Biochemist: The target is a DUF4440 domain-containing protein from Achromobacter.

Target sequence: MDTPPPQALALLRELRSAFIQGDWTALRATFAHAQFSIKGSATTVESFQRFLHARRFVLTDLVLERVLDLRARDDALVLNGRYALIGQRGTQASRDGIICDATLSLARSGALWLVTSLHAVCPPERALWHNRPNAEAPIDFADASACDGLALASHGIVAGCPWR

Starting nanobody, numbered sequentially along the chain: QVQLVESGGGLVQAGDSLRLACAASGITFRIPSMGWFRQAPGKEREYIARILMVEGTAYYADSVKGRYTISRDNAKNTAYLQMNSLKPEDTANYYCAAGSALASRFRVETVSYWGQGTQVTVSS

Computed backbone of the complex, before any changes:
């Protein structure tokens, strides 16, 4: 495995920063010509933003807990990583988390590094649950709450959602 | 293989307007962000403005807010800098730049591509 190019690693760090700072304008521009999916939750950066907003979830940290695979060349990088997505829901002091496996692909065109894809799977059985006063149940990223507000009415029943 | 070609510089008088253009060629991907820096004699290269090419969102340095407008034609991979109410202190070499949509990567030390520069001279 080749040593990852410094500019590709810098792009990874800045992507993490943009997600935890909620810089959705820059993220939409970054993924404008890239594939994006978070299984069961989002097929675009815009729909991911809406998914989080619908759940009143504010992402506060994105922790790479394990590198599952890293393939690097002078013109490409593919990172398969296990991430903890940490956030706060509504006005509660407690934090929720979920473990996602994400594959992020970067490619170089000349001197410019670009994101070409991000694909993630966040199974609900991997929810990180820190019991605190007033903590809600863990976020279910496989939940089809991107379907209109029906998911907010019941944790156990989501009528009319095609991927449940 | 990416090449940035600036045009529109020249000699103008104080109070005039000038429009710079920067066309990107040799690219098979859409450039995420384009922008402008300037360098006056004896000074460091200074960030002026950038635009997200797909989104169209523009950002400006405080020193030029209100007088400069950046725009783009995404189909042509071209950015434009409209400079109004020019002053002699705007005299500088103006450089087109291209790079990442992420703000921290659009700096002198992290820009991916530079144009050759076009001189703007503003006389009294």
């Amino acid at each position: 495995m080749d040593t990852p190019p410094p500019q590709a690693l810098a792009l990874l760090r800045e992507l993490r920063s943009a997600f935890i700072q909620g810089d959705w304008t820059a993220l939409r521009a970054t993924f404008a010509h890239a594939q994006f999916s978070i299984k069961g939750s989002a097929t675009t950066v815009e729909s991911f933003q809406r998914f989080l907003h619908a759940r009143r979830f504010v992402l506060t940290d994105l922790v790479l807990e394990r590198v599952l695979d890293l393939r690097a060349r002078d013109d490409a990088l593919v990172l398969n990583g296990r991430y903890a997505l940490i956030g706060q829901r509504g006005t509660q002091a407690s934090r929720d988390g979920i473990i996602c496996d994400a594959t992020l692909s970067l490619a170089r065109s000349g001197a410019l590094w670009l994101v070409t894809s991000l694909h993630a799977v966040c199974p609900p059985e991997r929810a990180l649950w820190h019991n605190r006063p007033n903590a809600e149940a863990p976020i279910d990223f496989a939940d089809a709450s991107a379907c209109d507000g029906l998911a907010l009415a019941s944790h156990g029943i989501v009528a009319g959602c095609p991927w449940r | 293989q990416v090449q940035l070609v600036e045009s529109g510089g020249g000699l103008v008088q104080a109070g005039d307007s000038l429009r710079l253009a920067c066309a990107a060629s040799g690219i098979t991907f859409r450039i995420p962000s384009m922008g402008w820096f300037r360098q006056a004699p004896g000074k460091e290269r200074e960030y002026i403005a950038r635009i997200l090419m797909v989104e169209g969102t523009a950002y400006y340095a405080d020193s030029v807010k209100g007088r400069y407008t950046i725009s783009r034609d995404n189909a042509k991979n071209t950015a434009y800098l409209q400079m109004n109410s020019l002053k002699p202190e705007d005299t500088a070499n103006y450089y087109c730049a291209a790079g990442s949509a992420l703000a921290s990567r659009f700096r002198v030390e992290t820009v991916s591509y530079w144009g050759q520069g076009t001189q703007v001279t503003v006389s009294s």

Structural biologist: Every structure and binding outcome here is a computational prediction, not an assay result.

Biochemist: The first trial is S112A, in the nanobody's CDR3. What happens?

Structural biologist: Predicted affinity is higher, making this the incumbent, the design that new substitutions build on. Serine hydrogen-bonds to the target's A111 backbone and packs against its A111 and L112. Alanine gives up the bond but keeps the packing, so a small nonpolar group may suit these neighbors better.

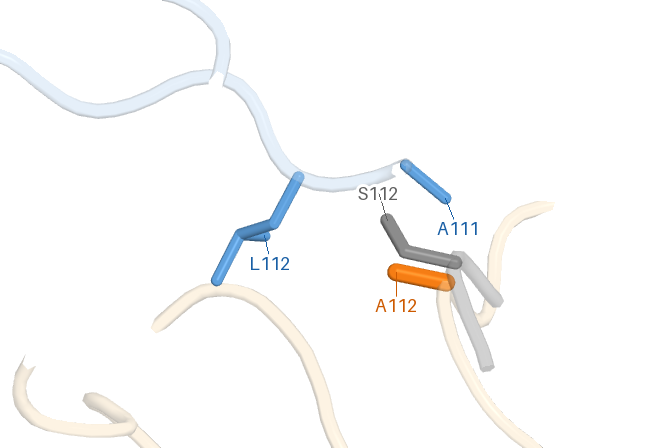
S112A beside target A111 and L112, with the old side chain gray, the new one orange and target residues blue. Throughout, dashed lines are the polar contacts of just the one model drawn; the discussion ignores those that don't recur across predictions.

Biochemist: And R30P, in CDR1?

Structural biologist: Computed binding goes up, and the proline stays. Both residues rest against target H33, so the contacts don't explain the gain. Proline may help by restricting the loop's flexibility.

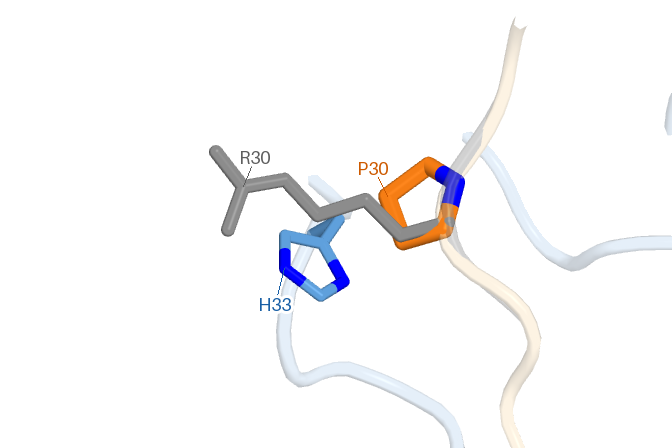
R30P next to target H33.

Biochemist: What about A103P/R105S, both in CDR3?

Structural biologist: The pair is computed to be favorable and is carried forward. P103 grazes target E14, where alanine had no lasting contact, while S105 loses arginine's packing on that glutamate. Binder E55 also comes near the like-charged target E46. None of this clearly explains the gain, and neither substitution can be credited alone.

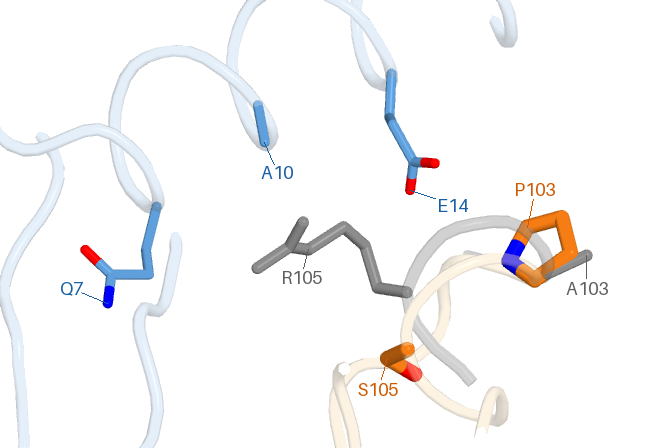
A103P/R105S with target Q7, A10 and E14.

Biochemist: How does E55Q fare in CDR2?

Structural biologist: Predicted affinity is far lower, so glutamate remains. E55 lies against target R28 and forms a salt bridge with it, whereas neutral glutamine only meets target A29. Losing R28 apparently outweighs any relief from repulsion by target E46.

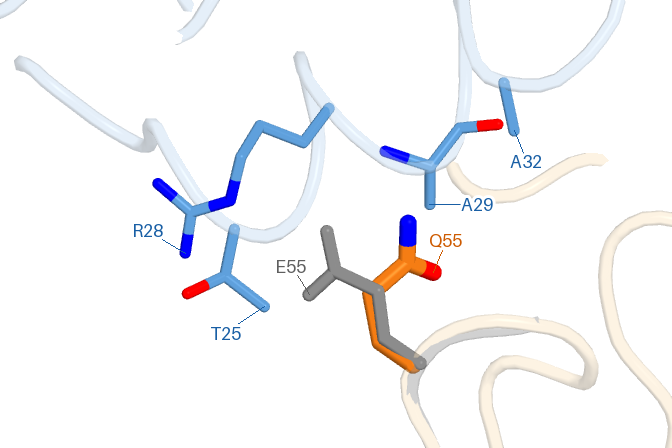
E55Q among target T25, R28, A29 and A32.

Biochemist: And next door, V54S?

Structural biologist: It is expected to enhance affinity and joins the incumbent. Valine presses against target A32 and H33, while serine only brushes target A29 and A32. With less contact proving better, I infer that a smaller or more polar side chain is easier to accommodate here.

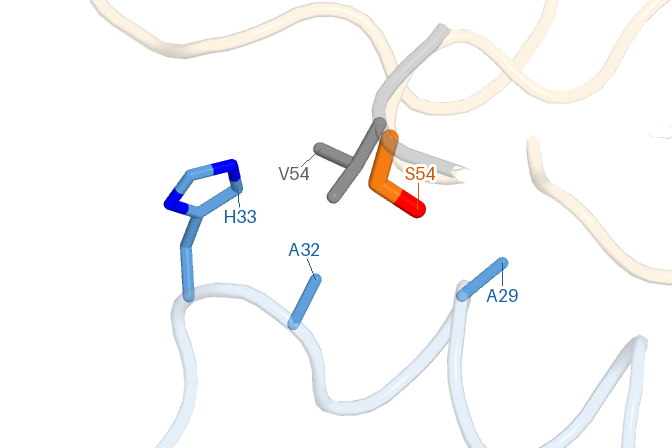
V54S near target A29, A32 and H33.

Biochemist: Back in CDR3, what does Y113F do?

Structural biologist: Computed binding is essentially unchanged, and tyrosine is kept. It hydrogen-bonds to the backbone of target S109 and A111 and packs against the latter. Phenylalanine leans on target L112 instead, which may offset the lost bonds.

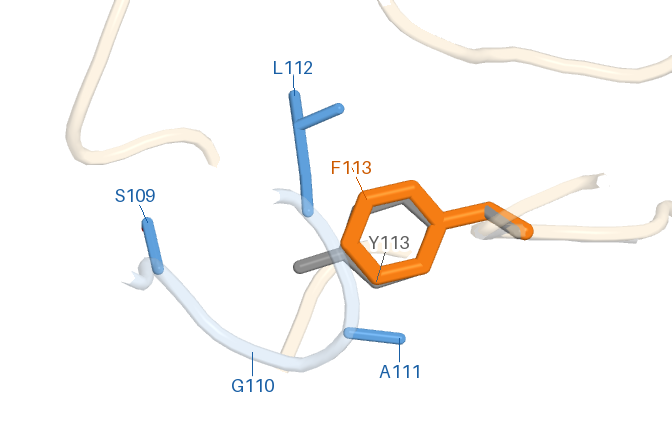
Y113F with target S109, G110, A111 and L112.

Biochemist: What if the ring goes altogether, with Y113S?

Structural biologist: Predicted affinity again stays about level, so the incumbent stands. Serine only skims target A111, the hydrogen bonds vanish, and binder P32 loses its contact with target L112. The contacts don't explain why this is tolerated.

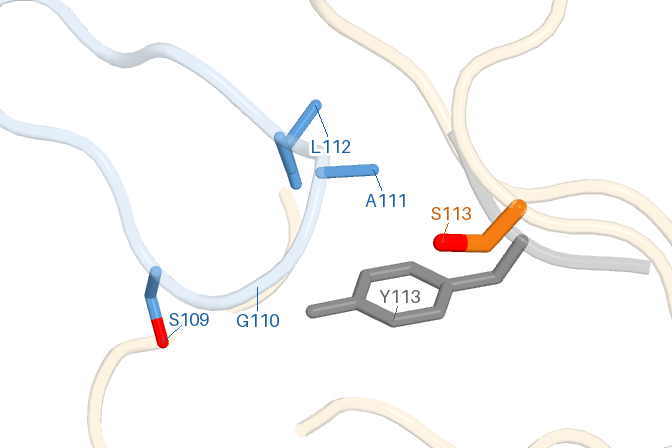
Y113S alongside target S109 through L112.

Biochemist: The next trial spans CDR2 and CDR3 with L52T/P103N. What is the result?

Structural biologist: Computed binding goes down sharply, and neither is kept. L52 covers target T25 and A29, but the shorter threonine reaches only A29. Position 103 lightly touches target D23 with either residue in this comparison. Elsewhere, binder E55 gains contact with target A29, and target E14 gains a backbone hydrogen bond from binder S105 and a salt bridge with binder R107. Lost leucine packing or lost proline rigidity might outweigh those additions, but this trial can't separate them.

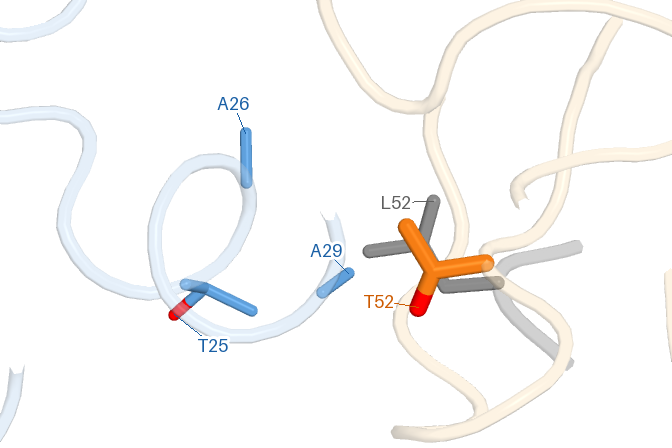
L52T beside target T25, A26 and A29.

Biochemist: How about F29H, in CDR1?

Structural biologist: It is computed to be roughly neutral, so phenylalanine stays. F29 sits against target S109, L112 and L114. Histidine lets go of L112, keeps the others and adds a hydrogen bond to S109, plausibly an even trade.

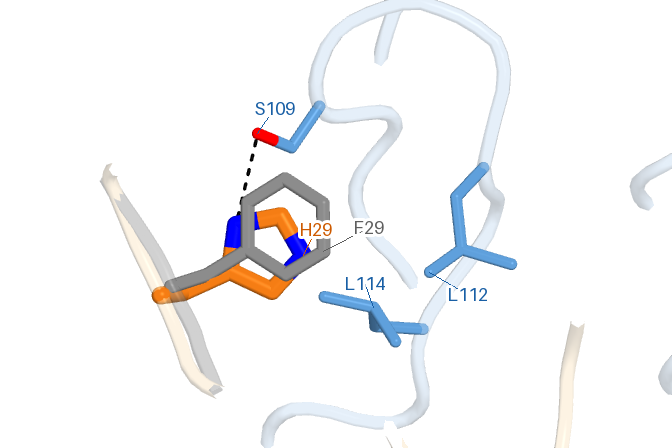
F29H against target S109, L112 and L114.

Biochemist: And F29N?

Structural biologist: Predicted affinity hardly moves, leaving the incumbent in place. Like histidine, asparagine hydrogen-bonds to target S109 and contacts S109 and L114 without reaching L112. An aromatic ring seems dispensable when a polar contact is available.

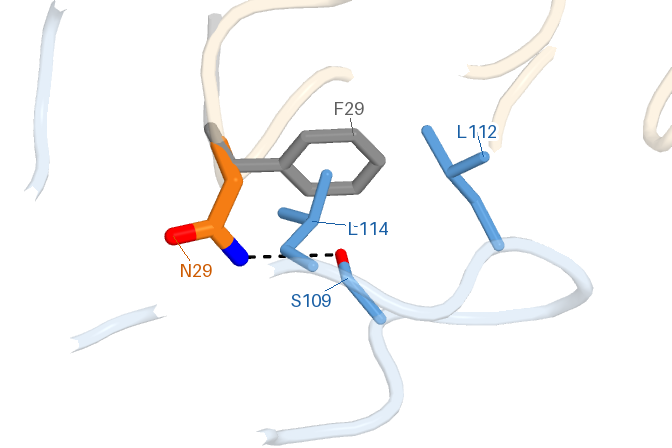
F29N with target S109, L112 and L114.

Biochemist: What comes of L52M?

Structural biologist: That substitution is expected to reduce affinity and is dropped. Methionine still meets target A29 but exchanges target T25 for A26. Threonine also lost T25, which suggests that leucine's size and branched shape fit this helix particularly well.

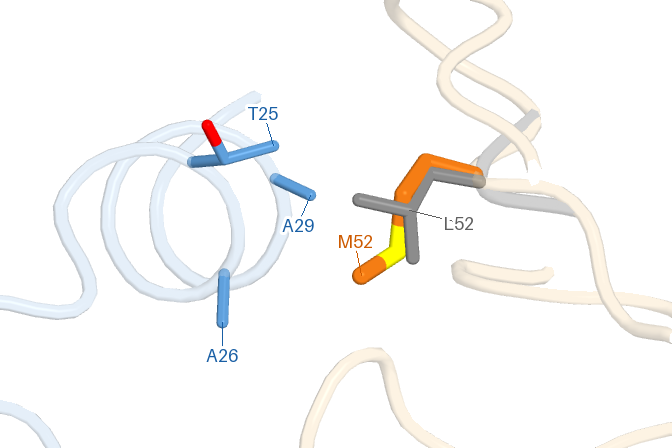
L52M near target T25, A26 and A29.

Biochemist: What does G99R do in CDR3?

Structural biologist: Computed binding goes down, so glycine remains. Either residue makes only a glancing contact with target L112. Binder E55 gains packing on target A29, but binder S104 loses its hydrogen bond to target E14. Arginine's bulk may be shifting the loop.

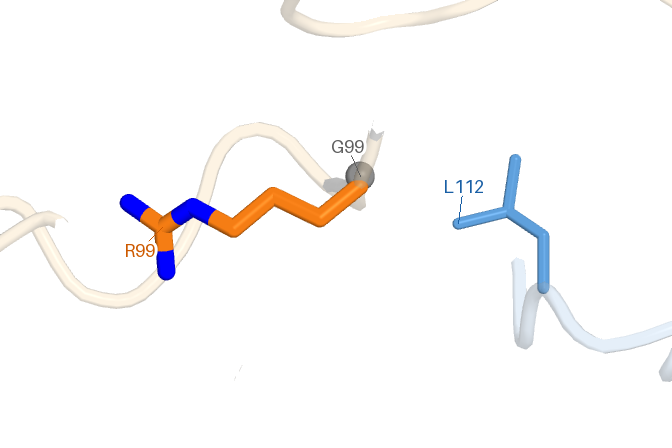
G99R next to target L112.

Biochemist: Returning to CDR2, how does E55L compare?

Structural biologist: Predicted affinity is about the same, and E55 is retained. Leucine forfeits the salt bridge but lies across target T25, R28 and A29, with no charge to oppose target E46. Hydrophobic packing apparently compensates in a way glutamine could not.

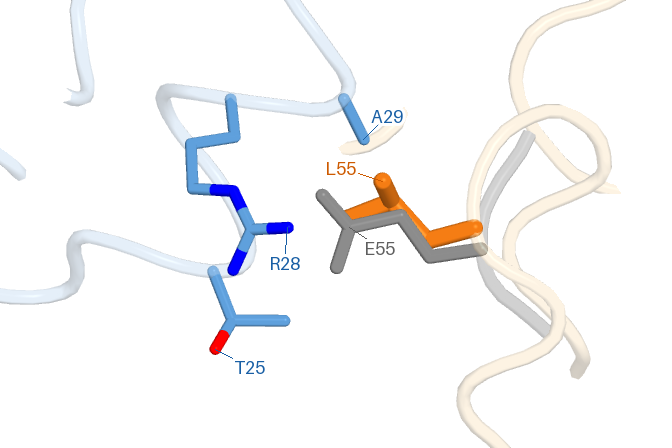
E55L with target T25, R28 and A29.

Biochemist: And A112F, in CDR3?

Structural biologist: It is computed to be strongly unfavorable, so alanine stays. Phenylalanine keeps the contact with target L112 but loses target A111. The ring is probably too large for a spot where serine and alanine touch both.

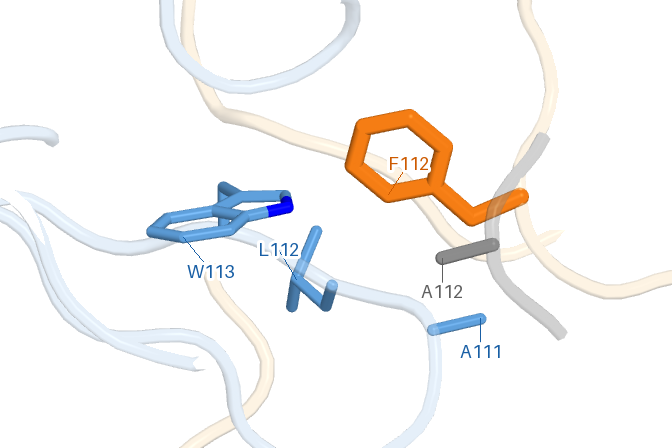
A112F beside target A111, L112 and W113.

Biochemist: What about S54I?

Structural biologist: Predicted affinity is lower, and serine is kept. Isoleucine replaces light contacts on target A29 and A32 with packing on H33. Binder E55 is no longer close to target E46, and binder Y113 loses its hydrogen bond to target S109, though that bond seemed dispensable earlier. As with valine, a branched hydrophobic residue appears less suitable here.

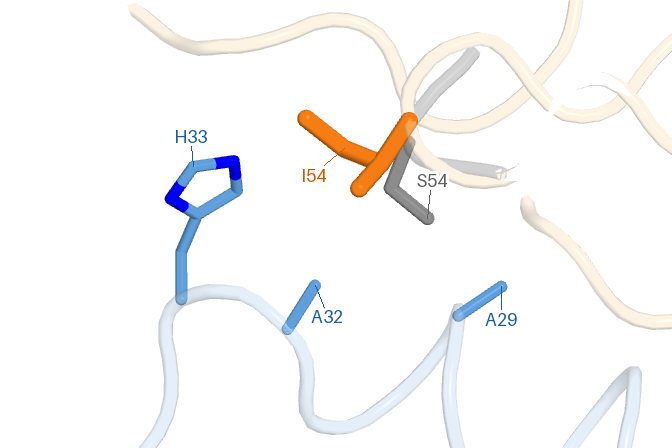
S54I among target A29, A32 and H33.

Biochemist: Which design is best overall?

Structural biologist: The incumbent carrying R30P/V54S/A103P/R105S/S112A. Its predicted affinity is far higher than the starting nanobody's, and its interface is modelled with confidence.

Final sequence: QVQLVESGGGLVQAGDSLRLACAASGITFPIPSMGWFRQAPGKEREYIARILMSEGTAYYADSVKGRYTISRDNAKNTAYLQMNSLKPEDTANYYCAAGSALPSSFRVETVAYWGQGTQVTVSS

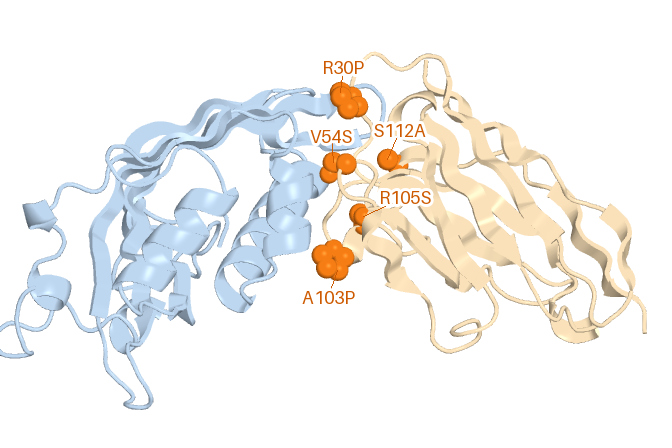
The whole final complex, with the target pale blue, the binder pale orange and side chains that differ from the start as orange spheres.

Biochemist: So what does this target want from a binder?

Structural biologist: Along the target helix bearing T25, R28 and A29, the predictions favor leucine at binder position 52 and a residue at 55 that engages R28, whether glutamate or leucine. Nearby, they favor a small serine at 54. Against target A111 and L112, they prefer a small nonpolar alanine at 112. Proline is favored at 30, as is A103P/R105S as a pair, and the hydrogen bond from binder S104 to target E14 looks worth preserving.

Binder P32, T57, A101 and L102 also line the interface, though their preferences are untested, while 29 and 113 tolerate the replacements tried. The predictions argue most strongly against glutamine at 55, phenylalanine at 112 and L52T/P103N, and also disfavor methionine at 52, branched hydrophobic residues at 54 and arginine at 99.